User: The target is a bacterial acetyltransferase of the GNAT family, possibly just one domain of it, and the binder is a 65-residue miniprotein. These are the two chains at the outset.
Target sequence: MNFDTRPYQPSDLLYLRQIYLASRTVAFTWESPQGYQLEDFDQATRDEVIWVAAVGDRPVGYISWWEPDNFVHHLFIDPHFTRRGIGSALLHSCLTQVGRPVSLKCVQRNTAAIAFYVSQGWWIVSTGHSPEGAYYRMVFDQE
Starting binder sequence: DLSYTMAELREILKELLREVEREYGMPVPPRNGTVFVDGDKLYLLFVYRGEVYKIEIPKDSKYFR

Folding the sequences together gives this model.
């Protein structure tokens, strides 16, 4: 499977909204209220830096980064394209552009994501709670 | 509460993973594990054959200060 990573461009918007919705729907225990789903992506990523993984011109995943906190906010892959190295490639694209330490939050019940981040060299540094549940705060502090 | 440097946690991780291999037969490289504090507890978390394991470190362990 051939894919490339690149900076976000405006033509990606509808695809990224769909990827966000699909990823968020899997995480929900309650149905989304009244059709705000696509707008949720726009608000959630406002002013964030985004890299996209694409097969040809089709986005299949993205990573978003919030510069003020050096924080990875989203790393979402189209469910049909998982386990193909896309997550690692998106992390690499982001991590080569930003300082150290980089942080993120990962919901504790998402054991697949925890295993992924640990295998990528991230460390758990604290825990907390959000409306989405208990989370680990993780950091990456390597070259 | 408990306080450790990252260097201390890396050494604790290596020792704990040696114990995991001895006790359970699970050879886990250090890059697949992490040690962290949560409140007054110390935890080992590691990945083995795609599965996540989380073990609370006993308070009478040599790894508590």
């Amino acid at each position: 499977m051939n894919f490339d990573t690149r900076p976000y461009q405006p033509s990606d918007l509808l695809y990224l909204r769909q990827i966000y919705l699909a990823s968020r729907t899997v995480a929900f225990t309650w149905e989304s209220p009244q059709g705000y789903q696509l707008e949720d992506f726009d608000q959630a990523t406002r002013d964030e830096v985004i890299w996209v993984a694409a097969v040809g011109d089709r986005p299949v995943g993205y990573i978003s980064w919030w510069e003020p906190d050096n924080f990875v906010h989203h790393l979402f892959i189209d469910p049909h394209f998982t386990r193909r190295g896309i997550g690692s490639a998106l992390l690499h694209s982001c991590l080569t552009q930003v300082g150290r330490p980089v942080s993120l939050k990962c919901v504790q019940r998402n054991t697949a994501a925890i295993a992924f981040y640990v295998s990528q060299g991230w460390w758990i540094v604290s825990t907390g709670h959000s409306p989405e549940g208990a989370y680990y705060r993780m950091v990456f502090d390597q070259e | 509460d408990l306080s450790y440097t990252m260097a201390e946690l890396r050494e604790i991780l290596k020792e704990l993973l040696r114990e995991v291999e001895r006790e359970y037969g699970m050879p886990v490289p250090p890059r697949n594990g992490t040690v962290f504090v949560d409140g007054d507890k110390l935890y080992l978390l590691f990945v083995y054959r795609g599965e996540v394991y989380k073990i609370e470190i006993p308070k009478d362990s040599k790894y508590f200060r």
Which part of the target does the binder sit on?

Expert: It sits on a surface made by a helix and neighbouring strands. The helix offers Thr111, Ile114, Ala115, Val118 and Ser119; the strands offer Trp123, Ile124, Val125, Thr127 and Tyr136. Most of that is hydrophobic, with a few polar groups among it. Poses and outcomes alike come from a structure prediction model, and no experiment has tested them.

User: And what does the starting binder place there?

Expert: Its first helix lays Met6, Arg10 and Leu13 against the target's Trp123. Three strands cover the rest. Thr34, Phe36 and Asp38 on the first strand run along Trp123, Ile124, Thr127 and Tyr136. Leu45 and Val47 on the second, with Val52 on the third, cover the target's helix, and Lys54 hydrogen-bonds to Tyr136.

User: Step 1 makes two mutations in the strands, p.Phe36Ser and p.Leu45Met. How does the pair fare?

Expert: Computed binding goes down sharply, so the starting design remains the best design so far. Phe36 rests on the target's Ile124 and Tyr136, and Leu45 on Ile114, Ile124 and Tyr136. With both replaced, the model no longer settles on a reliable placement. Serine is small and polar, which probably suits this greasy patch poorly, but the pair can't show how much each mutation contributes.

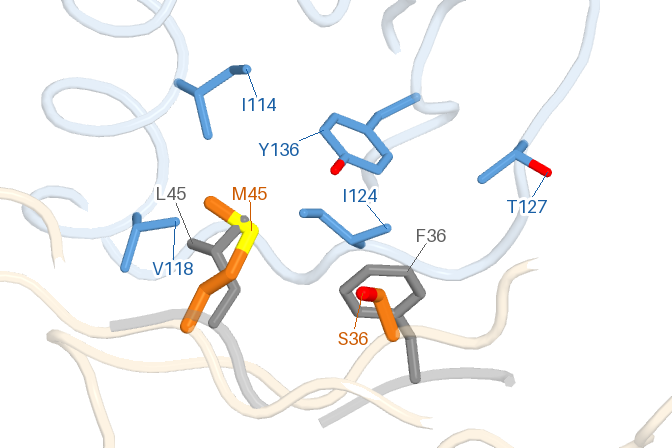
Close-up of p.Phe36Ser and p.Leu45Met, with old side chains gray, new ones orange, and the target's Ile114, Val118, Ile124, Thr127 and Tyr136 blue. The close-ups each come from a single predicted structure, whose polar contacts are dashed; some don't hold up in repeat predictions, and the text doesn't count them.

User: Step 2 goes back to the starting design and tries p.Lys54Leu on the third strand. What changes?

Expert: Predicted affinity stays about level, and the mutation is not carried forward. Lys54 hydrogen-bonds to the target's Tyr136; Leu54 can't, and only grazes that residue. Val47 also loses its hold on Val118. Since the result hardly moves, the lysine's hydrogen bond is perhaps worth little here.

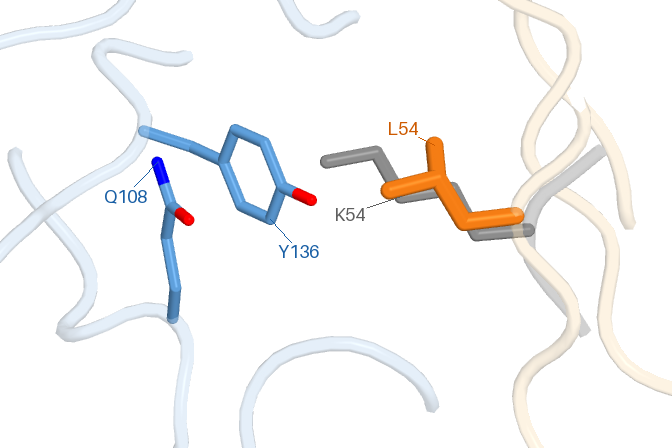
Close-up of p.Lys54Leu, with the target's Gln108 and Tyr136.

User: Step 3 pairs p.Thr34Asp with p.Phe36His, both on the first strand. Does the design gain or lose?

Expert: It loses heavily: the modelled interface deteriorates, and the best design so far is unchanged. Thr34 touches Trp123 and Ile124 and its side chain hydrogen-bonds to the backbone of Ile124, while Phe36 covers Ile124 and Tyr136. The double mutant has no dependable pose. A likely reason is that a negative charge and a more polar ring both sit badly on a mostly hydrophobic surface, though their effects can't be separated.

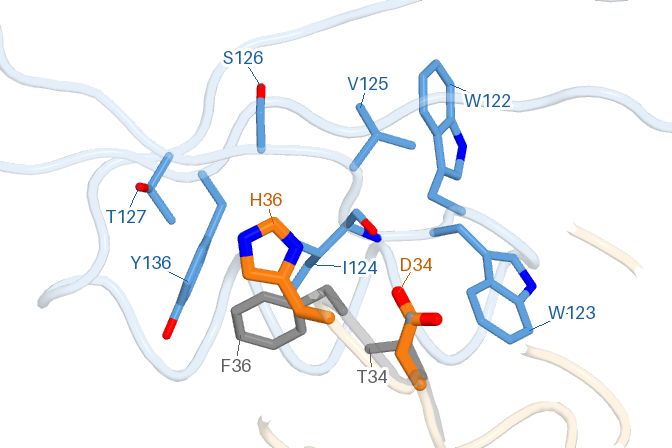
Close-up of p.Thr34Asp and p.Phe36His, laid onto the earlier design's pose, with the target's Trp122, Trp123, Ile124, Val125, Ser126, Thr127 and Tyr136.

User: Step 4 takes the two neighbouring strands instead, with p.Leu45Glu and p.Val52His. What is the outcome?

Expert: Computed binding goes down by a large margin, and neither mutation is kept. Leu45 sits against Ile114, Ile124 and Tyr136 of the target, and Val52 against Thr111, Ile114 and Ala115. Once they become glutamate and histidine, the model can't place the binder with any certainty. Charge and polarity facing Ile114 are the probable trouble, but which mutation matters more stays open.

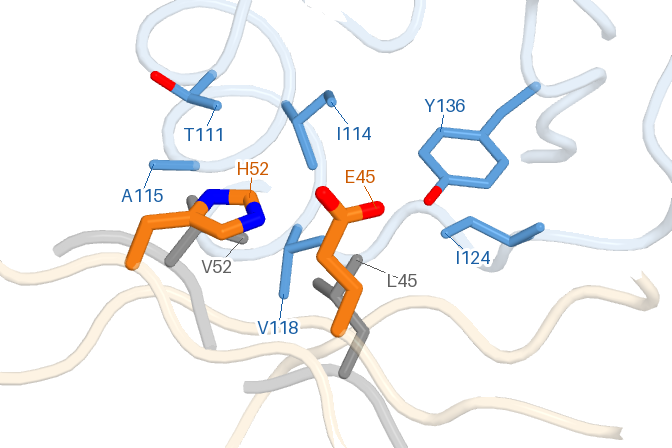
Close-up of p.Leu45Glu and p.Val52His, laid onto the earlier design's pose, with the target's Thr111, Ile114, Ala115, Val118, Ile124 and Tyr136.

User: Step 5 combines p.Arg31Asp, in a loop, with p.Phe36Ile. How does that one turn out?

Expert: Predicted affinity decreases greatly, and the starting design still leads. Arg31 makes only loose contact with the target's Val118 and Ser119, whereas Phe36 lies squarely on Ile124 and Tyr136. The mutant gives no trustworthy pose. Isoleucine keeps the hydrophobic character but not the aromatic ring, which may matter; the charge reversal at position 31 could also contribute.

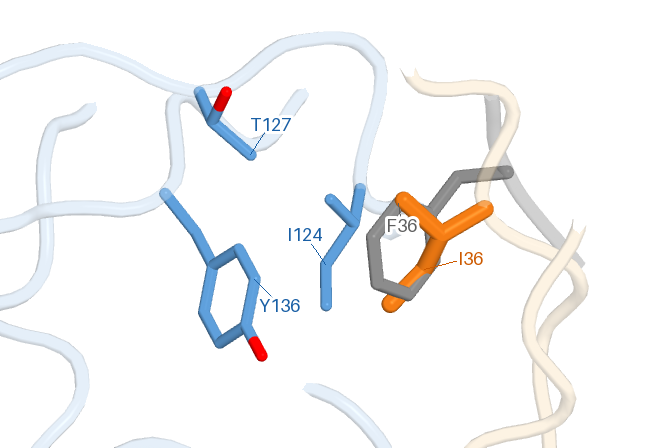
Close-up of p.Phe36Ile, with the target's Ile124, Thr127 and Tyr136.

User: Step 6 is a single mutation, p.Phe36Val. What does it do alone?

Expert: The modelled interface deteriorates badly, so Phe36 stays. This time nothing else differs, so the drop belongs to this position. Phe36's contacts with Ile124 and Tyr136 can no longer be placed reliably. Valine is hydrophobic but much smaller and has no ring, so it probably fills too little of the space.

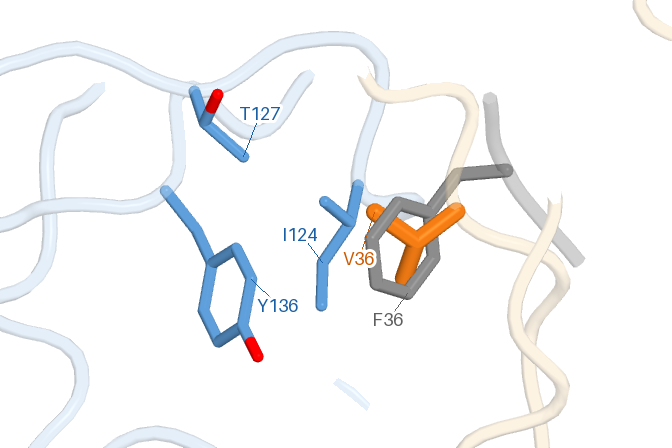
Close-up of p.Phe36Val, with the target's Ile124, Thr127 and Tyr136.

User: Step 7 moves along the same strand to p.Asp38Gln. Better or worse?

Expert: Worse, plainly but not drastically: computed binding goes down, and Asp38 is retained. Asp38 both touches the target's Thr127 and hydrogen-bonds to it. Gln38 still touches Thr127 but loses the hydrogen bond. The shorter, charged side chain seems to suit this threonine better than the longer, neutral one.

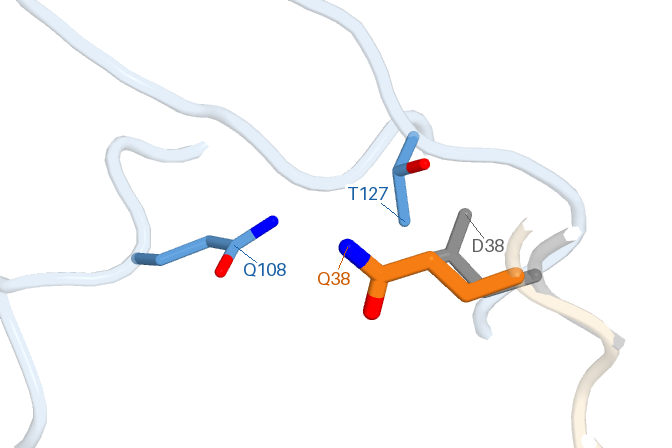
Close-up of p.Asp38Gln, with the target's Gln108 and Thr127.

User: Step 8 turns to the first helix, with p.Leu13Asn. What happens?

Expert: Predicted affinity increases, and this becomes the best design so far. Leu13 lies against the target's Trp123, and Asn13 does the same, so the listed contacts don't explain the gain. What the result does show is that a smaller-than-expected penalty isn't the story here: the polar side chain is favored outright over leucine at this spot.

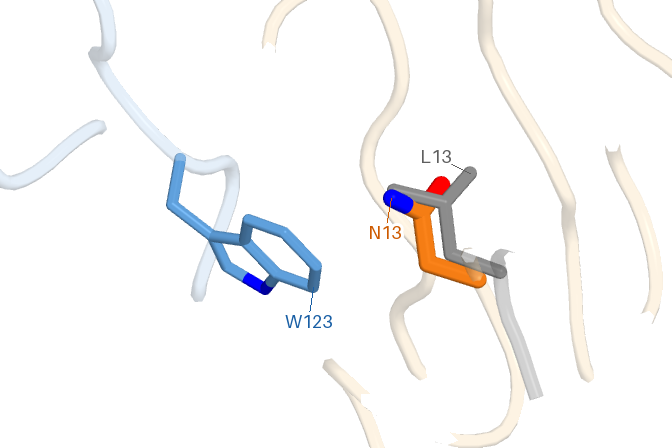
Close-up of p.Leu13Asn, with the target's Trp123.

User: Step 9 starts from the design with Asn13 and adds p.Thr34Gln and p.Val52Met. How does it compare?

Expert: The modelled interface deteriorates, by a plain margin, and the Asn13 design stays in front. Gln34 still touches Trp123 and Ile124 and hydrogen-bonds to the backbone of Trp122 and Ile124, but the bond Thr34 makes to Trp123 itself is gone. Met52 keeps Thr111 and Ile114 and loses Ala115. Nearby, Leu45 lets go of Ile114 and Ile124, and Val47 of Val118. Two longer side chains may be disturbing the fit, though the pair doesn't say which one is responsible.

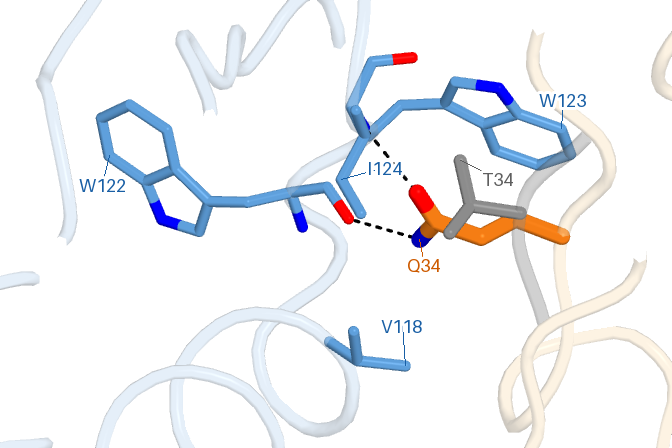
Close-up of p.Thr34Gln, with the target's Val118, Trp122, Trp123 and Ile124.

User: Step 10 tests p.Phe36Met on the Asn13 design. Does methionine serve there?

Expert: No, computed binding goes down steeply, and the mutation is dropped. Phe36 covers Ile124 and Tyr136 on the target, and with Met36 the model finds no pose it can stand behind. Methionine is hydrophobic and fairly large, so what is missing is probably the aromatic ring.

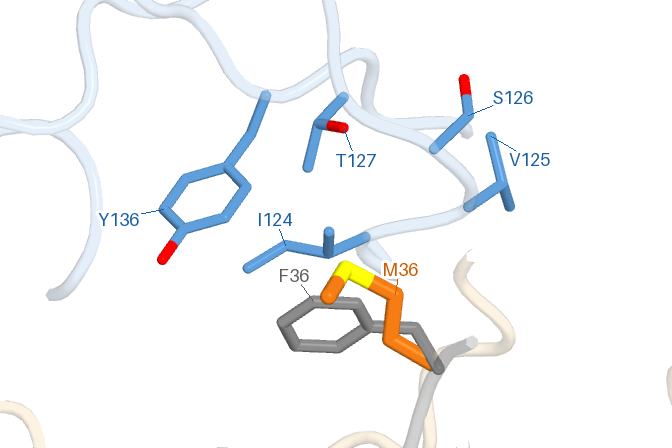
Close-up of p.Phe36Met, with the target's Ile124, Val125, Ser126, Thr127 and Tyr136.

User: Step 11 puts leucine at the same place, p.Phe36Leu. What then?

Expert: Predicted affinity decreases by a large amount, and Phe36 remains in the best design so far. The contacts with Ile124 and Tyr136 again give way to an uncertain placement. Leucine is greasy but smaller than phenylalanine and not aromatic, which likely leaves the patch poorly covered.

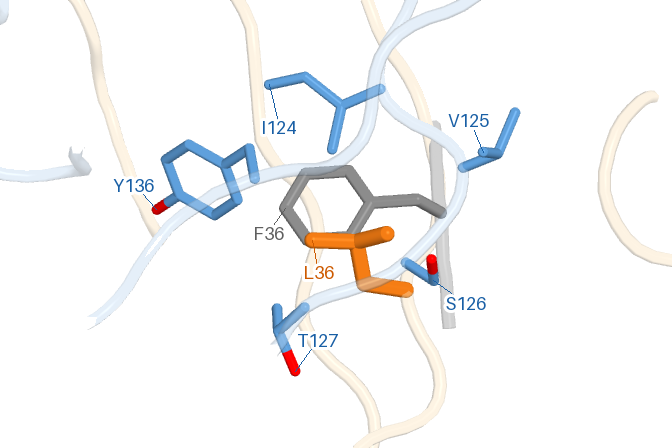
Close-up of p.Phe36Leu, with the target's Ile124, Val125, Ser126, Thr127 and Tyr136.

User: Step 12 tries p.Phe36Ile by itself, without the loop mutation it came with in step 5. Does it behave differently?

Expert: It doesn't: the modelled interface deteriorates severely, and the Asn13 design is kept. Here isoleucine alone is enough to cost the confident pose that has Phe36 on Ile124 and Tyr136. As in step 5, the lost ring is a plausible cause. This still leaves the effect of p.Arg31Asp unknown.

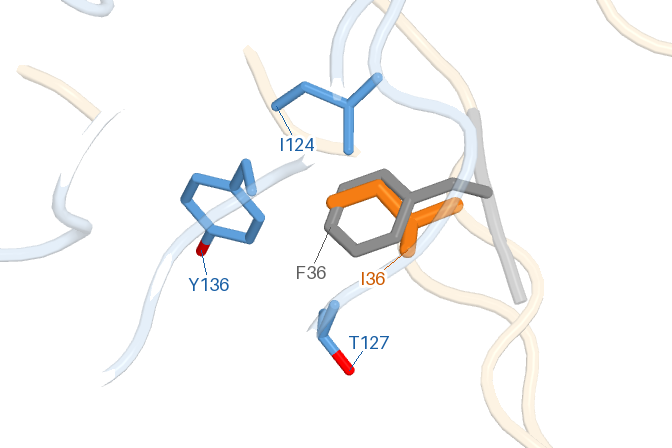
Close-up of p.Phe36Ile, with the target's Ile124, Thr127 and Tyr136.

User: Step 13 joins p.Tyr24Lys, on the first helix, with p.Lys54Leu, seen before in step 2. What is the verdict?

Expert: Computed binding goes up, and both mutations join Asn13 in the best design so far. Neither residue 24 has a steady contact with the target. At position 54, the hydrogen bond to Tyr136 gives way to a glancing touch by leucine, and the binder's Asn32 now reaches Ser119. Those contacts don't clearly account for the gain. Because p.Lys54Leu alone is roughly neutral on the starting design, p.Tyr24Lys may be helping, but the pair doesn't prove it.

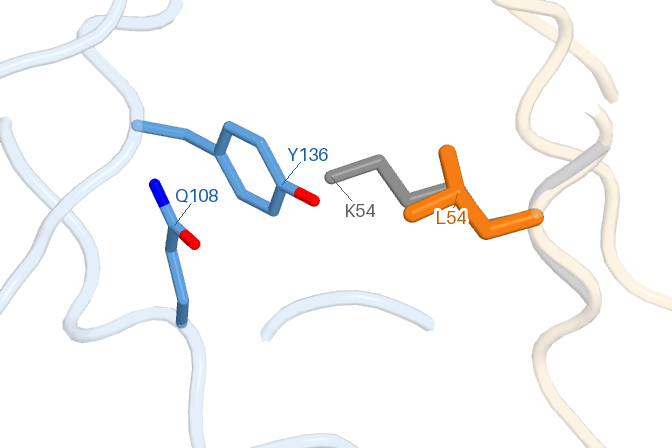
Close-up of p.Lys54Leu, with the target's Gln108 and Tyr136.

User: Step 14 builds on that design with p.Gly33Trp and p.Asp38Gln. How does it do?

Expert: Predicted affinity decreases strongly, and neither mutation is carried on. Gln38 again keeps its contact with Thr127 but loses Asp38's hydrogen bond. Gly33 sits loosely by Val118 and Trp123; Trp33 is near Val118 only, and Thr34 beside it loses its contact with Trp123. The bulk of tryptophan may be crowding the strand, though the two effects remain mixed.

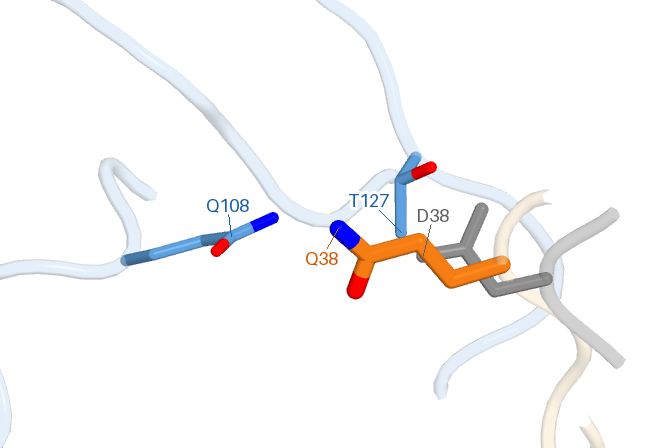
Close-up of p.Asp38Gln, with the target's Gln108 and Thr127.

User: Step 15 makes one mutation on the second strand, p.Val47Met. What does the longer side chain do?

Expert: The modelled interface deteriorates markedly, so Val47 stays. Met47 keeps Val47's contacts with the target's Ala115 and Val118 and even adds Ser119. Yet Asn32 loses Ser119, and Val52 loses Ile114. The extra length probably upsets its neighbours more than the added contact repays.

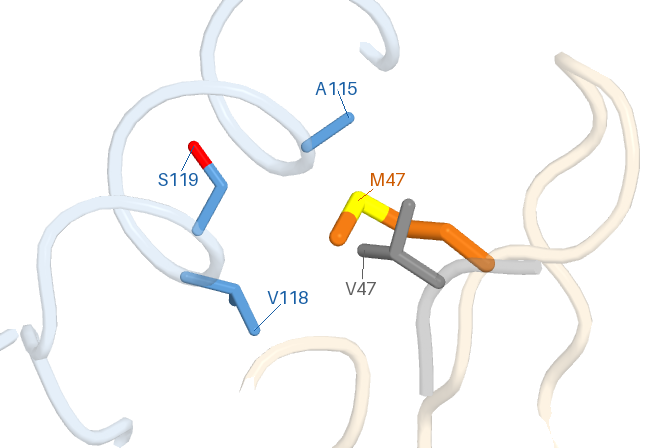
Close-up of p.Val47Met, with the target's Ala115, Val118 and Ser119.

User: Step 16 returns to position 13 with p.Asn13His. Is histidine an advance on asparagine?

Expert: It is a step back: computed binding goes down, though not dramatically, and Asn13 is kept. His13 still lies against Trp123, so that contact doesn't explain the difference. The one listed loss is Asn32's touch on Ser119, whose link to position 13 is unclear.

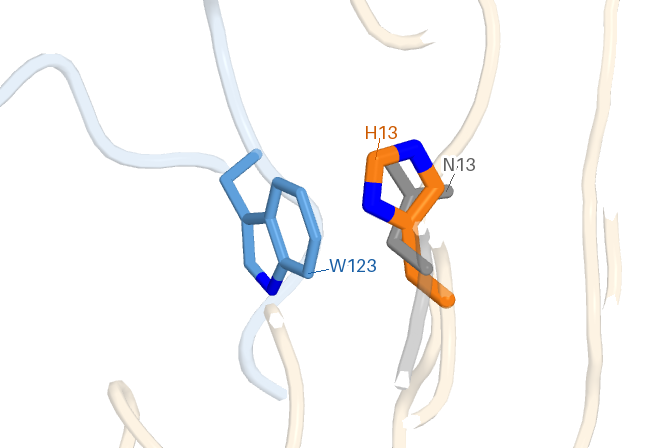
Close-up of p.Asn13His, with the target's Trp123.

User: Step 17 pairs p.Met6Gln on the helix with p.Val52His on the third strand. Where does that lead?

Expert: To a large drop in predicted affinity, leaving the best design so far as it is. Met6 sits firmly on Trp123, while Gln6 is only loosely near Trp123 and Val125. His52 keeps Thr111 but gives up Ile114 and Ala115, and Asn32 loses Ser119. Two hydrophobic side chains become polar ones, which likely weakens both ends of the interface, in shares that can't be told apart.

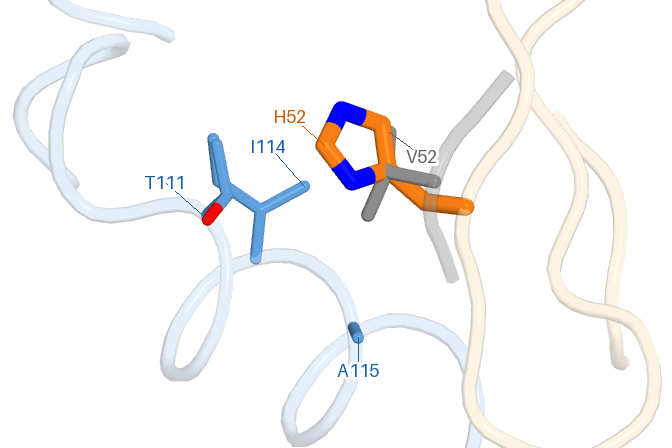
Close-up of p.Val52His, with the target's Thr111, Ile114 and Ala115.

User: Step 18 changes two adjacent residues of the first strand, p.Thr34Leu and p.Val35Tyr. What is the effect?

Expert: The modelled interface deteriorates drastically, and both mutations are rejected. Thr34 hydrogen-bonds to Trp123 and to the backbone of Ile124 while touching both residues; Val35 hydrogen-bonds to Trp123 through its own backbone. The mutant has no pose worth relying on. Leucine can't make the threonine's side-chain hydrogen bonds, a likely part of the cost, but the bulkier Tyr35 may matter as well.

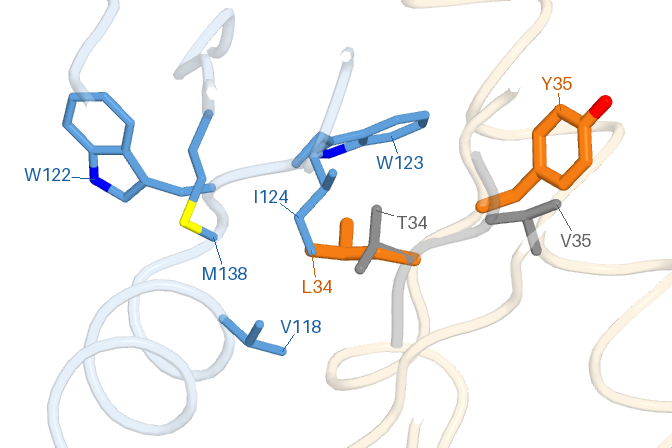
Close-up of p.Thr34Leu and p.Val35Tyr, with the target's Val118, Trp122, Trp123, Ile124 and Met138.

User: Step 19 combines p.Lys41Arg and p.Tyr43Phe on the second strand. What do they do?

Expert: Computed binding goes up, and both mutations enter the best design so far. Neither position has a steady contact with the target, before or after. Elsewhere, Phe36 gains Thr127 and Asn32 loses Ser119. Any benefit must be indirect, and the contacts don't reveal how it arises or which mutation brings it.

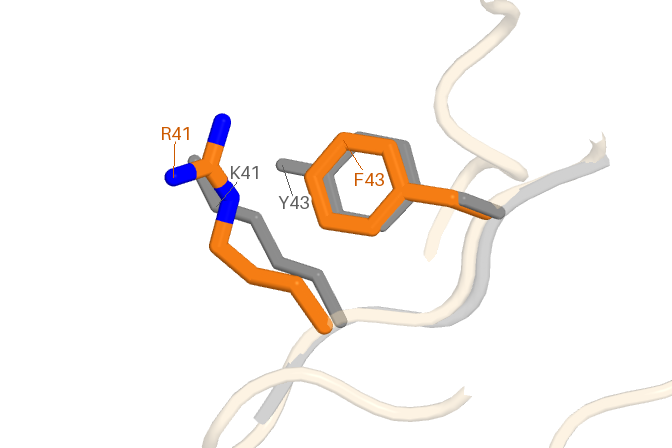
Close-up of p.Lys41Arg and p.Tyr43Phe, with no target residue close enough to be drawn.

User: Which design stands as the overall best, and how does it compare with the start?

Expert: It is the one from step 19, carrying p.Leu13Asn, p.Tyr24Lys, p.Lys41Arg, p.Tyr43Phe and p.Lys54Leu. Its predicted affinity is far higher than the starting design's, and its modelled interface is confident. The main contacts of the start are kept, apart from Lys54's hydrogen bond, and Arg31 now hydrogen-bonds to the backbone of the target's Ser119.
Final binder sequence: DLSYTMAELREINKELLREVEREKGMPVPPRNGTVFVDGDRLFLLFVYRGEVYLIEIPKDSKYFR

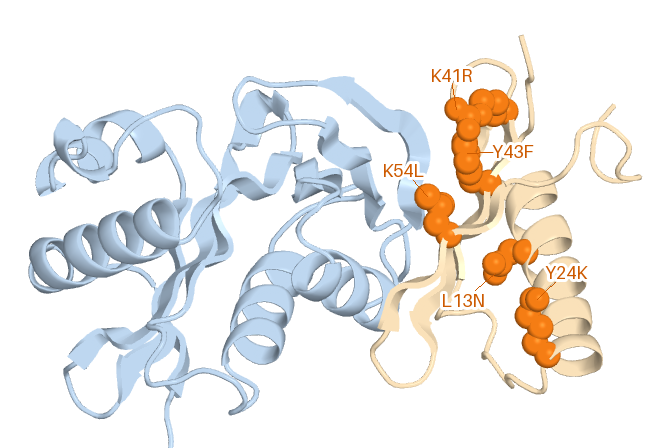
The whole final complex, with the target pale blue, the binder pale orange, and the side chains that differ from the start as orange spheres.

User: What, then, does this target want from a binder?

Expert: The predictions favor a phenylalanine at position 36 above all, lying on the target's Ile124 and Tyr136. Valine, leucine, isoleucine and methionine each fail there on their own, so being hydrophobic is not enough; an aromatic ring seems to be needed.

Facing the target's helix, they favor compact hydrophobic side chains. Val47 is the clearest case, since methionine alone does great harm. Leu45 and Val52 appear to follow the same rule, with charged, polar or longer replacements best avoided, but they are only ever changed alongside something else.

Along the target's strand, a small side chain that can hydrogen-bond suits position 34, though every test there is also a paired one. Position 38 favors aspartate, which hydrogen-bonds to Thr127; glutamine is worse alone. Against Trp123, Met6 looks worth keeping, with the same caution about pairing, while position 13 prefers asparagine to both leucine and histidine for reasons the contacts don't show.

Position 54 tolerates leucine in place of lysine. Finally, residues away from the interface deserve attention too: the changes at 41 and 43 help as a pair without touching the target. What to avoid is polarity or charge on the hydrophobic patch, extra bulk where the fit is close, and the loss of the ring at position 36.